# A nanobody against the strands and loops of a DapH/DapD/GlmU-related protein

The surface covered by this nanobody was a patch of short strands and neighbouring loops on a DapH/DapD/GlmU-related protein from Bacteroidaceae. The strands offered tyrosine, isoleucine and valine side chains, while the loops added several asparagines and small residues such as glycine and alanine.

Target sequence: MIWHKRSSSAYIKYLRKKGIHIGEHCIIRAPRTARIDVSRPSLVTIGNNVDMNMNFQILTHDWASLVFRTKYNDFVNSSGHVTIGNNIYFGTNVVVLKGVTIGDNCVIGACSLVTKNIPANSVAAGVPCRGDMLNR

Starting nanobody: QVQLVETGGGLVQAGGSLRLSCATSGFTFGIIMQGWYRQAPGKERELVASIFSSGSINYADSVKGRFTISRDNAKNTISLEMNSLKPDDTAVYYCNIVQEYGGLRNNWGQGTQVTVSS

The two are predicted to dock like this:
């Protein structure tokens, strides 16, 4: 067992210690299954009241840069911010890719791949993740 | 399928109080969020208060300290206690339930009118 993944609170404390901003009243329900990129912690912001279920993933990079590093003398940048707002539910097996902003008051359904921004007040799911507005 | 029925709307003077109730029935498994939204004429529907299955509660800034959402699982109801009402609170209030059981379902009641006179 990885010690910092023994509980939701321990894992969140570890992520904050690494420099990821995580607001109050968040839960990571199965921390051993979670993969939140800590390689550049300043790229990740998570707001308040965020519920993250099993197998939750945040990717701030893609790994194509390893191929280009070798060929082009170690220079390719393919990272992007992930900004997650407040009052959000993530179902099981949700993946959030680099460059995505998710607005406040959203429900992201299970097995969703979030490739683009999700406006506030959305109920969204799928591959790619798409949604309807709660305020419409 | 879930059914939502709002009650408790009406006409009230500014400074007054109302309590809205939303009775839920039918298929109630997989609820992940329940709440109250409101829509005034010519405006978009807006969040008033929500409660996640975890018990986490969110309020719109415009109603914080005046409105209280509550949930009674034994009676399958959610309620909105509205105090210190203002004319700007005039709207149709909708009960909302979001479920995930196989897929996402976003369910709305028919709405109940709240009118706050000055």
């Amino acid at each position: 067992m990885i010690w910092h993944k023994r509980s939701s609170s321990a894992y969140i404390k570890y992520l904050r210690k690494k420099g990821i901003h995580i607001g109050e009243h968040c839960i990571i329900r199965a921390p051993r299954t979670a993969r939140i990129d800590v390689s550049r912690p300043s790229l990740v912001t998570i707001g308040n009241n965020v519920d993250m279920n099993m197998n939750f993933q945040i990717l701030t990079h893609d790994w194509a840069s390893l191929v280009f590093r070798t060929k082009y003398n170690d220079f390719v940048n393919s990272s992007g911010h992930v900004t997650i707002g407040n009052n959000i539910y993530f179902g099981t097996n949700v993946v959030v890719l680099k460059g995505v902003t998710i607005g406040d008051n959203c429900v992201i359904g299970a097995c969703s791949l979030v490739t683009k921004n999700i406006p506030a007040n959305s109920v969204a799911a799928g591959v790619p993740c798409r949604g309807d507005m709660l305020n419409r | 399928q879930v059914q939502l029925v709002e009650t408790g709307g009406g006409l009230v003077q500014a400074g007054g109080s109302l309590r809205l109730s939303c009775a839920t029935s039918g298929f109630t498994f997989g609820i992940i969020m329940q709440g109250w939204y409101r829509q005034a004429p010519g405006k978009e529907r807006e969040l008033v208060a929500s409660i996640f299955s975890s018990g986490s509660i969110n309020y719109a800034d415009s109603v914080k300290g005046r409105f209280t959402i509550s949930r009674d699982n034994a009676k399958n109801t959610i309620s909105l206690e509205m105090n210190s009402l203002k004319p700007d609170d005039t709207a149709v209030y909708y009960c909302n339930i979001v479920q995930e059981y196989g897929g996402l379902r976003n369910n709305w009641g028919q709405g109940t009118q709240v009118t706050v006179s000055s």

Binding was never measured, and every structure and outcome here was computed. Residues are numbered sequentially along each chain, without an antibody numbering scheme.

At the start, the binder's I32 in CDR1 lay against target Y89 and V107, with M33 also on V107. From CDR2, F52 covered target N87, I88 and Y89. From CDR3, V98 met target V107 and V123, while E100 and L104 reached the target loop around G109. Each design was made from, and compared with, the best so far, called the baseline.

## Design 1: F29S

F29S in CDR1 was expected to make little difference and was not kept. Neither phenylalanine nor serine held a steady contact with the target. Elsewhere, binder E100 lost its contact with target G109, at no apparent cost.

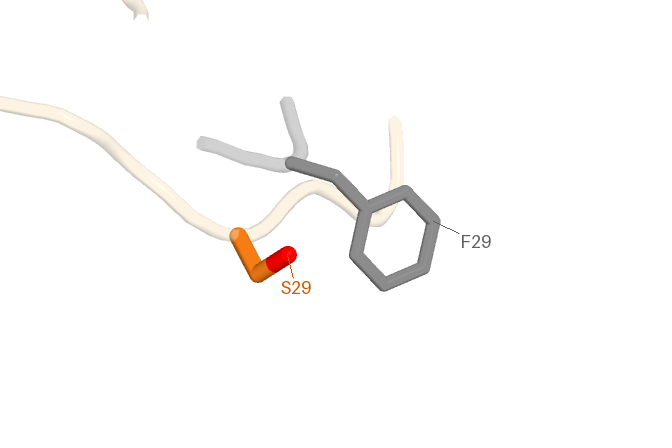
F29S is shown with the old side chain gray and the new one orange; target residues, blue in close-ups, are too distant to be drawn here. These views use one predicted model apiece and draw its polar contacts as dashes; the description keeps to bonds found in a majority of the models.

## Design 2: L104V

The CDR3 change L104V was predicted to be neutral, so leucine stayed. Leucine had spanned target G109, V123, A124 and A125, whereas the shorter valine reached only G109. The extra reach apparently added little.

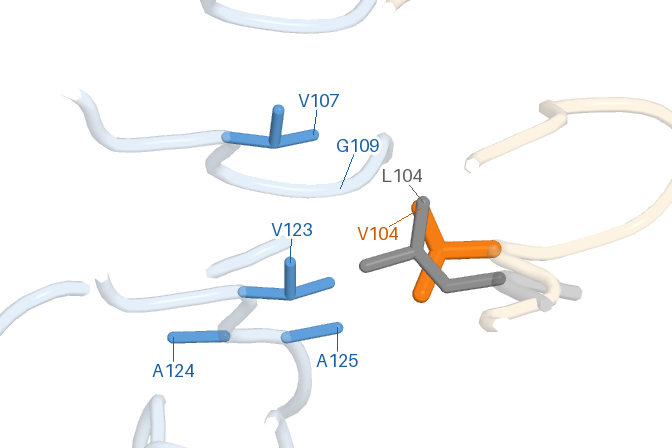
L104V is shown with target V107, G109, V123, A124 and A125.

## Design 3: S56N

S56N in CDR2 was expected neither to help nor to hurt, and the baseline stood. Serine had only grazed target N49. The larger asparagine rested against it, but this fuller contact between polar side chains brought no predicted gain.

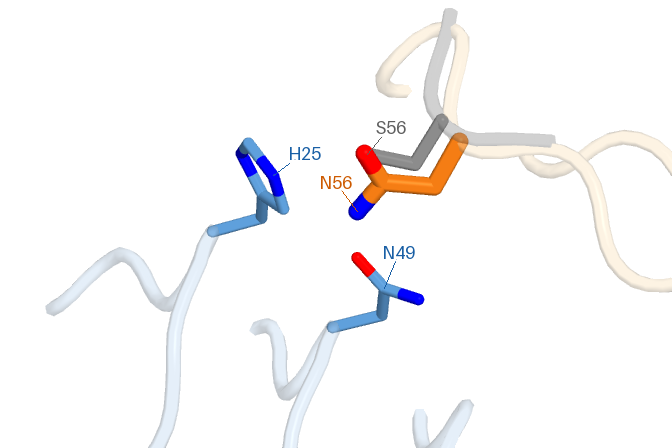
S56N appears beside target H25 and N49.

## Design 4: F52A

F52A in CDR2 was expected to hurt and was dropped. The phenylalanine ring had covered target N87, I88 and Y89, while alanine made no lasting contact. Binder S50 gained a hydrogen bond to target N105, but this probably could not repay the lost packing.

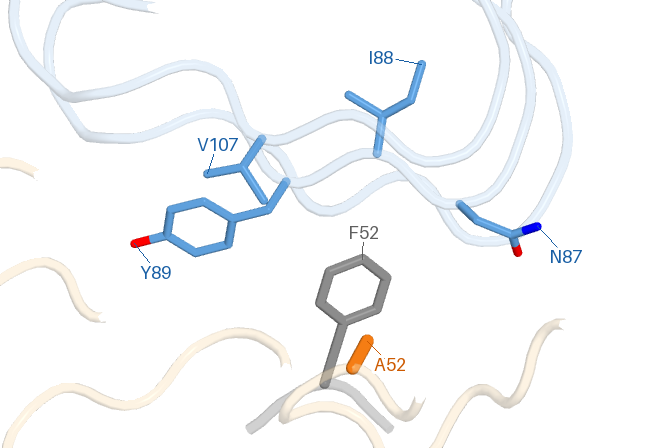
F52A is shown with target N87, I88, Y89 and V107.

## Design 5: F52Y

Tyrosine at the same position, F52Y, was also expected to hurt, so phenylalanine remained. Tyrosine kept contact with target N87 and Y89 and hydrogen-bonded to the N87 backbone, but no longer met I88. Accommodating the hydroxyl may have moved the ring off its preferred seat. A new hydrogen bond need not be a net gain, since both partners must first give up water.

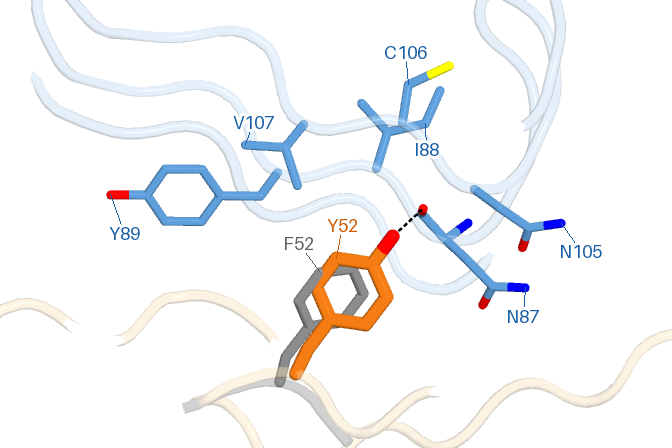
F52Y appears among target N87, I88, Y89 and N105 to V107.

## Design 6: I32D

The CDR1 change I32D was expected to hurt badly and was discarded. Isoleucine had nestled against target Y89 and V107. With aspartate, the binder could not be placed reliably, leaving no new contacts to interpret. A likely cause was the cost of burying a charge against aromatic and aliphatic side chains.

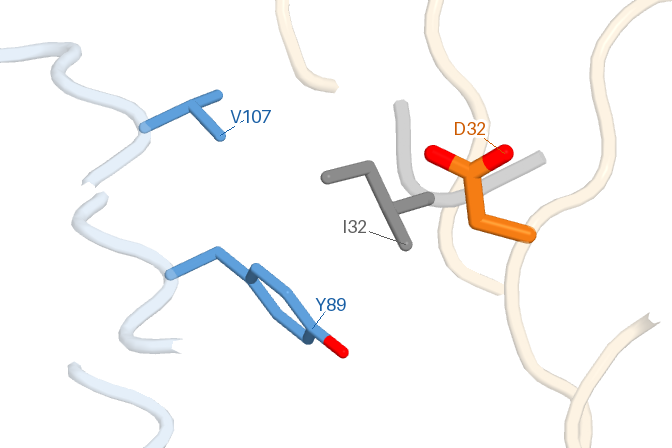
I32D is shown with target Y89 and V107.

## Design 7: N106Y

N106Y in CDR3 was expected to hurt greatly, and asparagine was retained. It had brushed target V123 and L134, whereas tyrosine pressed against V123. The ring may have been too bulky here, but the contacts did not explain so large a loss.

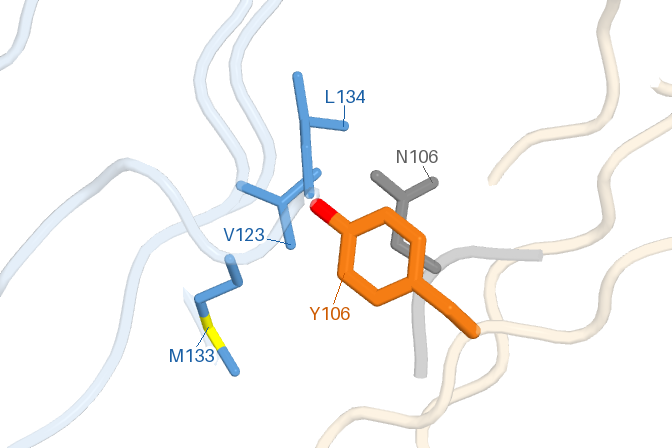
N106Y appears near target V123, M133 and L134.

## Design 8: F52M and I57V

Together, the CDR2 changes F52M and I57V were expected to help, and both entered the baseline. Methionine kept the contact with target N87 and exchanged I88 and Y89 for N105 and V107. Its flexible, nonpolar chain may have fitted this surface better than either ring, while supplying bulk that alanine lacked. Binder position 57 had no steady target contact before or after, but neither change was tested alone, so the credit belonged to the pair.

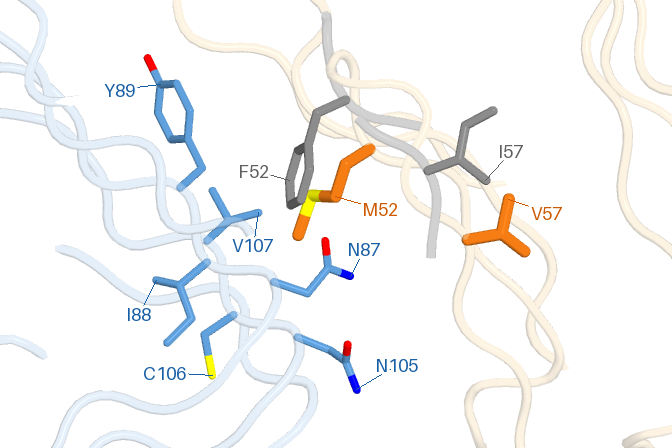
F52M and I57V are shown with target N87 to Y89 and N105 to V107.

## Design 9: S56Y and L104Y

Pairing S56Y in CDR2 with L104Y in CDR3 was expected to hurt, and neither was kept. Binder position 56 traded a hydrogen bond to target N87 for packing against H25 and N49. At binder position 104, tyrosine kept target V107, G109 and A125, lost V123, and hydrogen-bonded to the A110 backbone.

The whole binder also shifted. Among other rearrangements, its framework residues Y37 and R45 reached target N105 and N135, respectively, while its M33 left target V107 and its L47 left target N121. The added bulk may have forced a poorer fit, though neither tyrosine could be blamed alone.

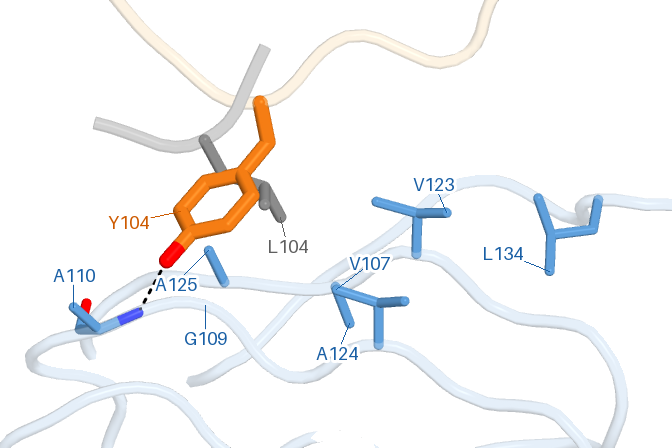
L104Y appears with target V107, G109, A110, V123 to A125 and L134.

## Design 10: E100Y

E100Y in CDR3 was expected to hurt severely and was set aside. Glutamate had lain against target G109 and A110, hydrogen-bonding to Y89 and the A110 backbone. With tyrosine, no dependable arrangement of the complex emerged. A carboxylate can accept hydrogen bonds from several directions, a role the bulky phenol probably could not fill.

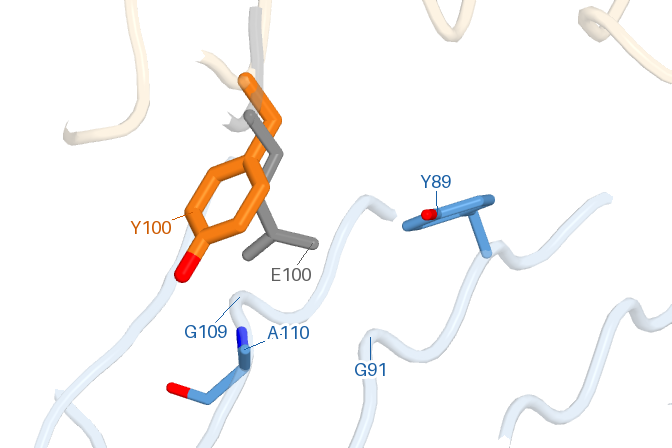
E100Y is shown with target Y89, G91, G109 and A110.

## Design 11: S54R

The CDR2 change S54R was expected to help and was carried forward. Serine had made no stable contact. Arginine reached target I27 and D51, formed a salt bridge with D51 and hydrogen-bonded to the H25 backbone. These gains apparently outweighed the nearby positive charge of target R29. Binder L104 also picked up a contact with target M133.

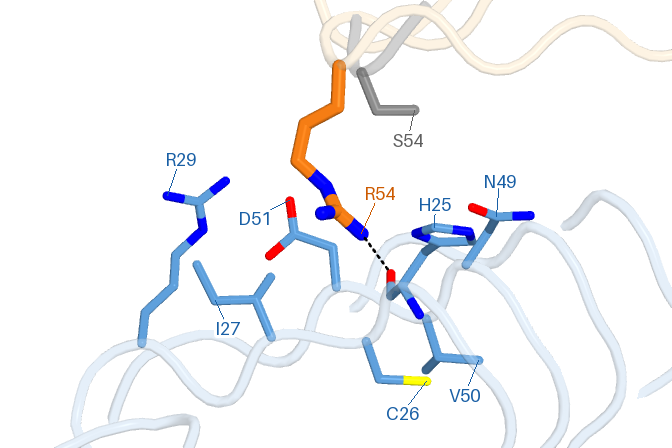
S54R appears with target residues including H25, I27, R29 and D51.

## Design 12: F29D and Y101F

Combining F29D in CDR1 with Y101F in CDR3 was expected to have little effect, and the baseline stayed. Neither position engaged the target steadily before or after, which may explain the tolerance. Binder L104 lost its contact with target M133 without evident penalty.

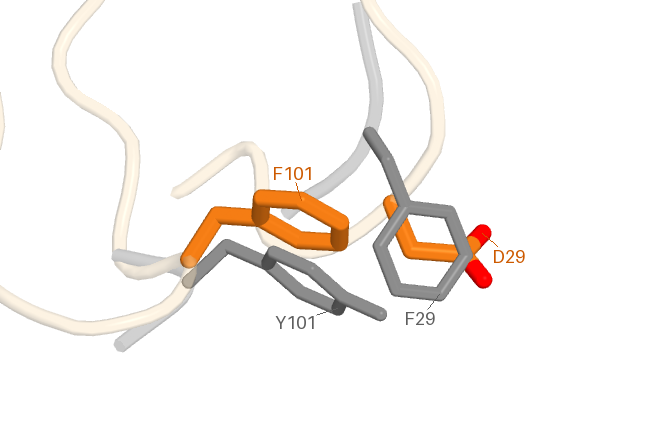
F29D and Y101F are shown with no target residue near enough to draw.

## Design 13: R105P

R105P in CDR3 was expected to hurt a great deal and was not adopted. Arginine had only skimmed target R136, and proline only skimmed V123, but the binder shifted. Its L104 gained target A124 and D132, while its M52 lost target N87, its R54 lost packing against D51, and its S56 lost the hydrogen bond to N87. Proline restricts the backbone, so it may have reshaped CDR3 and thereby loosened the hold of CDR2.

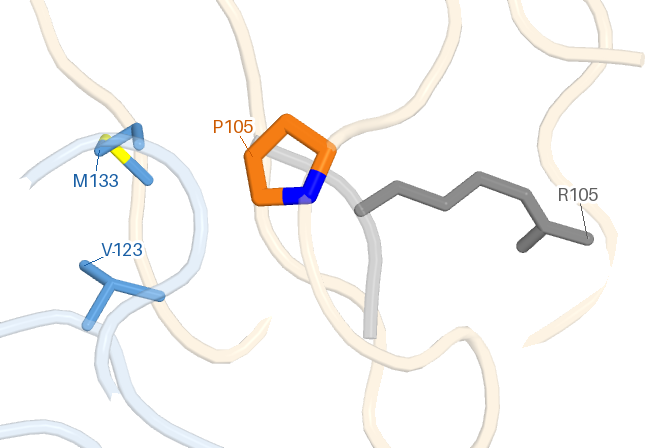
R105P appears near target V123 and M133.

## Design 14: M33R

M33R in CDR1 was expected to help, and it joined the baseline. Like methionine, arginine lay against target V107, but it also hydrogen-bonded to the backbones of N105 and N121. Its aliphatic stem probably preserved the packing while its polar tip satisfied backbone carbonyls. The gain came even though binder R54 lost its salt bridge to target D51 and binder L104 lost target M133.

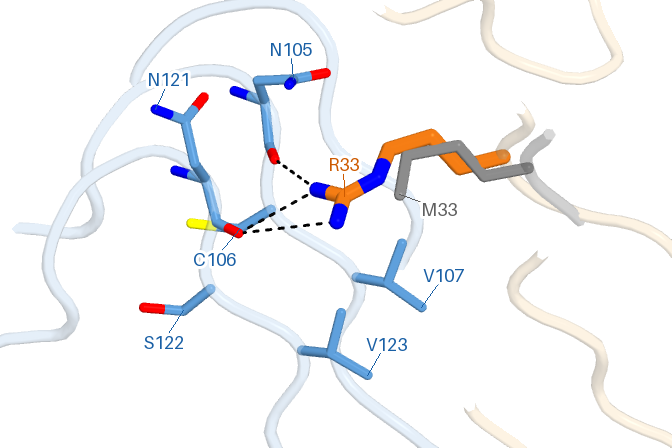
M33R is shown with target N105 to V107 and N121 to V123.

## Design 15: R54S

The reversal R54S was expected to hurt, so arginine stayed. Serine gave up the hydrogen bond to the backbone of target H25 and the packing against I27 and D51, with nothing in return. Because this baseline already lacked the salt bridge, arginine's value seemed to extend beyond charge pairing.

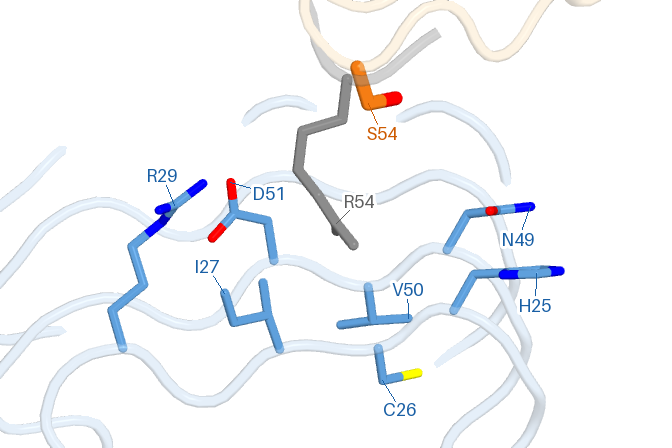
R54S appears with target residues including H25, I27, R29 and D51.

## Design 16: R33M and E100S

Made together, R33M and E100S were expected to hurt sharply, and both were rejected. Methionine kept target V107 but lost the backbone hydrogen bonds to N105 and N121. Serine merely brushed target Y89, giving up glutamate's hydrogen bonds and its packing against G109 and A110. Elsewhere, binder Y37 and W108 gained target L134, and binder M52 lost target I88. R33M alone would only have undone design 14, so the larger loss suggested that E100S contributed too.

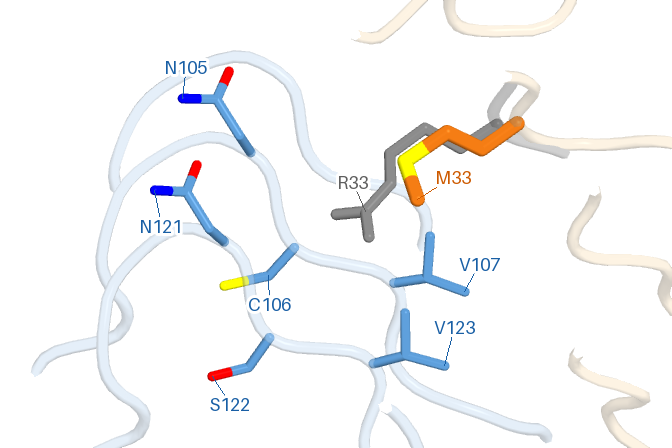
R33M is shown with target N105 to V107 and N121 to V123.

## The final design

The best design was design 14, which carried M33R, F52M, S54R and I57V. Together these changes were expected to help greatly relative to the start, and the interface was predicted with confidence.

Final nanobody: QVQLVETGGGLVQAGGSLRLSCATSGFTFGIIRQGWYRQAPGKERELVASIMSRGSVNYADSVKGRFTISRDNAKNTISLEMNSLKPDDTAVYYCNIVQEYGGLRNNWGQGTQVTVSS

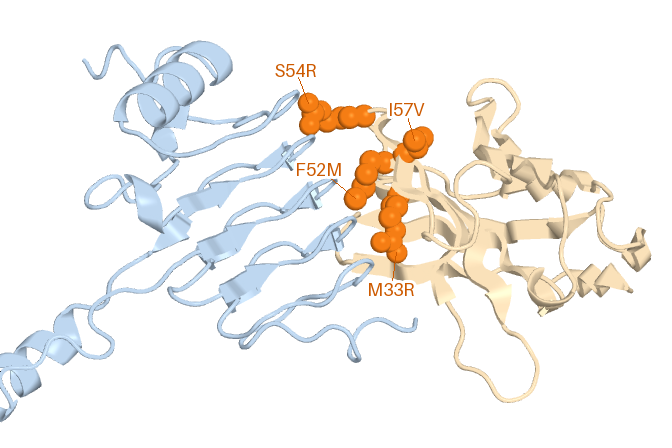
The whole final complex is shown with the target pale blue, the binder pale orange and the side chains that differ from the start as orange spheres.

## What this target wants from a binder

The predictions favored a nonpolar centre, with binder I32 against target Y89 and V107. Binder V98 also lay on V107 and V123, though it was never varied. At binder position 52, they favored a sizeable nonpolar side chain near target N87 and I88, with methionine, accompanied by V57, faring best.

Around that centre, they favored long polar side chains that reached the target's backbone: binder R33 to target N105 and N121, binder R54 to target H25, and binder E100 to target A110, as well as to the Y89 side chain. Binder positions 29 and 101 tolerated the changes tried, and 56 and 104 accepted modest ones.

The binder changes to avoid, on these predictions, were aspartate at 32, alanine or tyrosine at 52, loss of the arginines at 33 and 54 or the glutamate at 100, proline at 105, and tyrosine at 106 or at 56 and 104 together.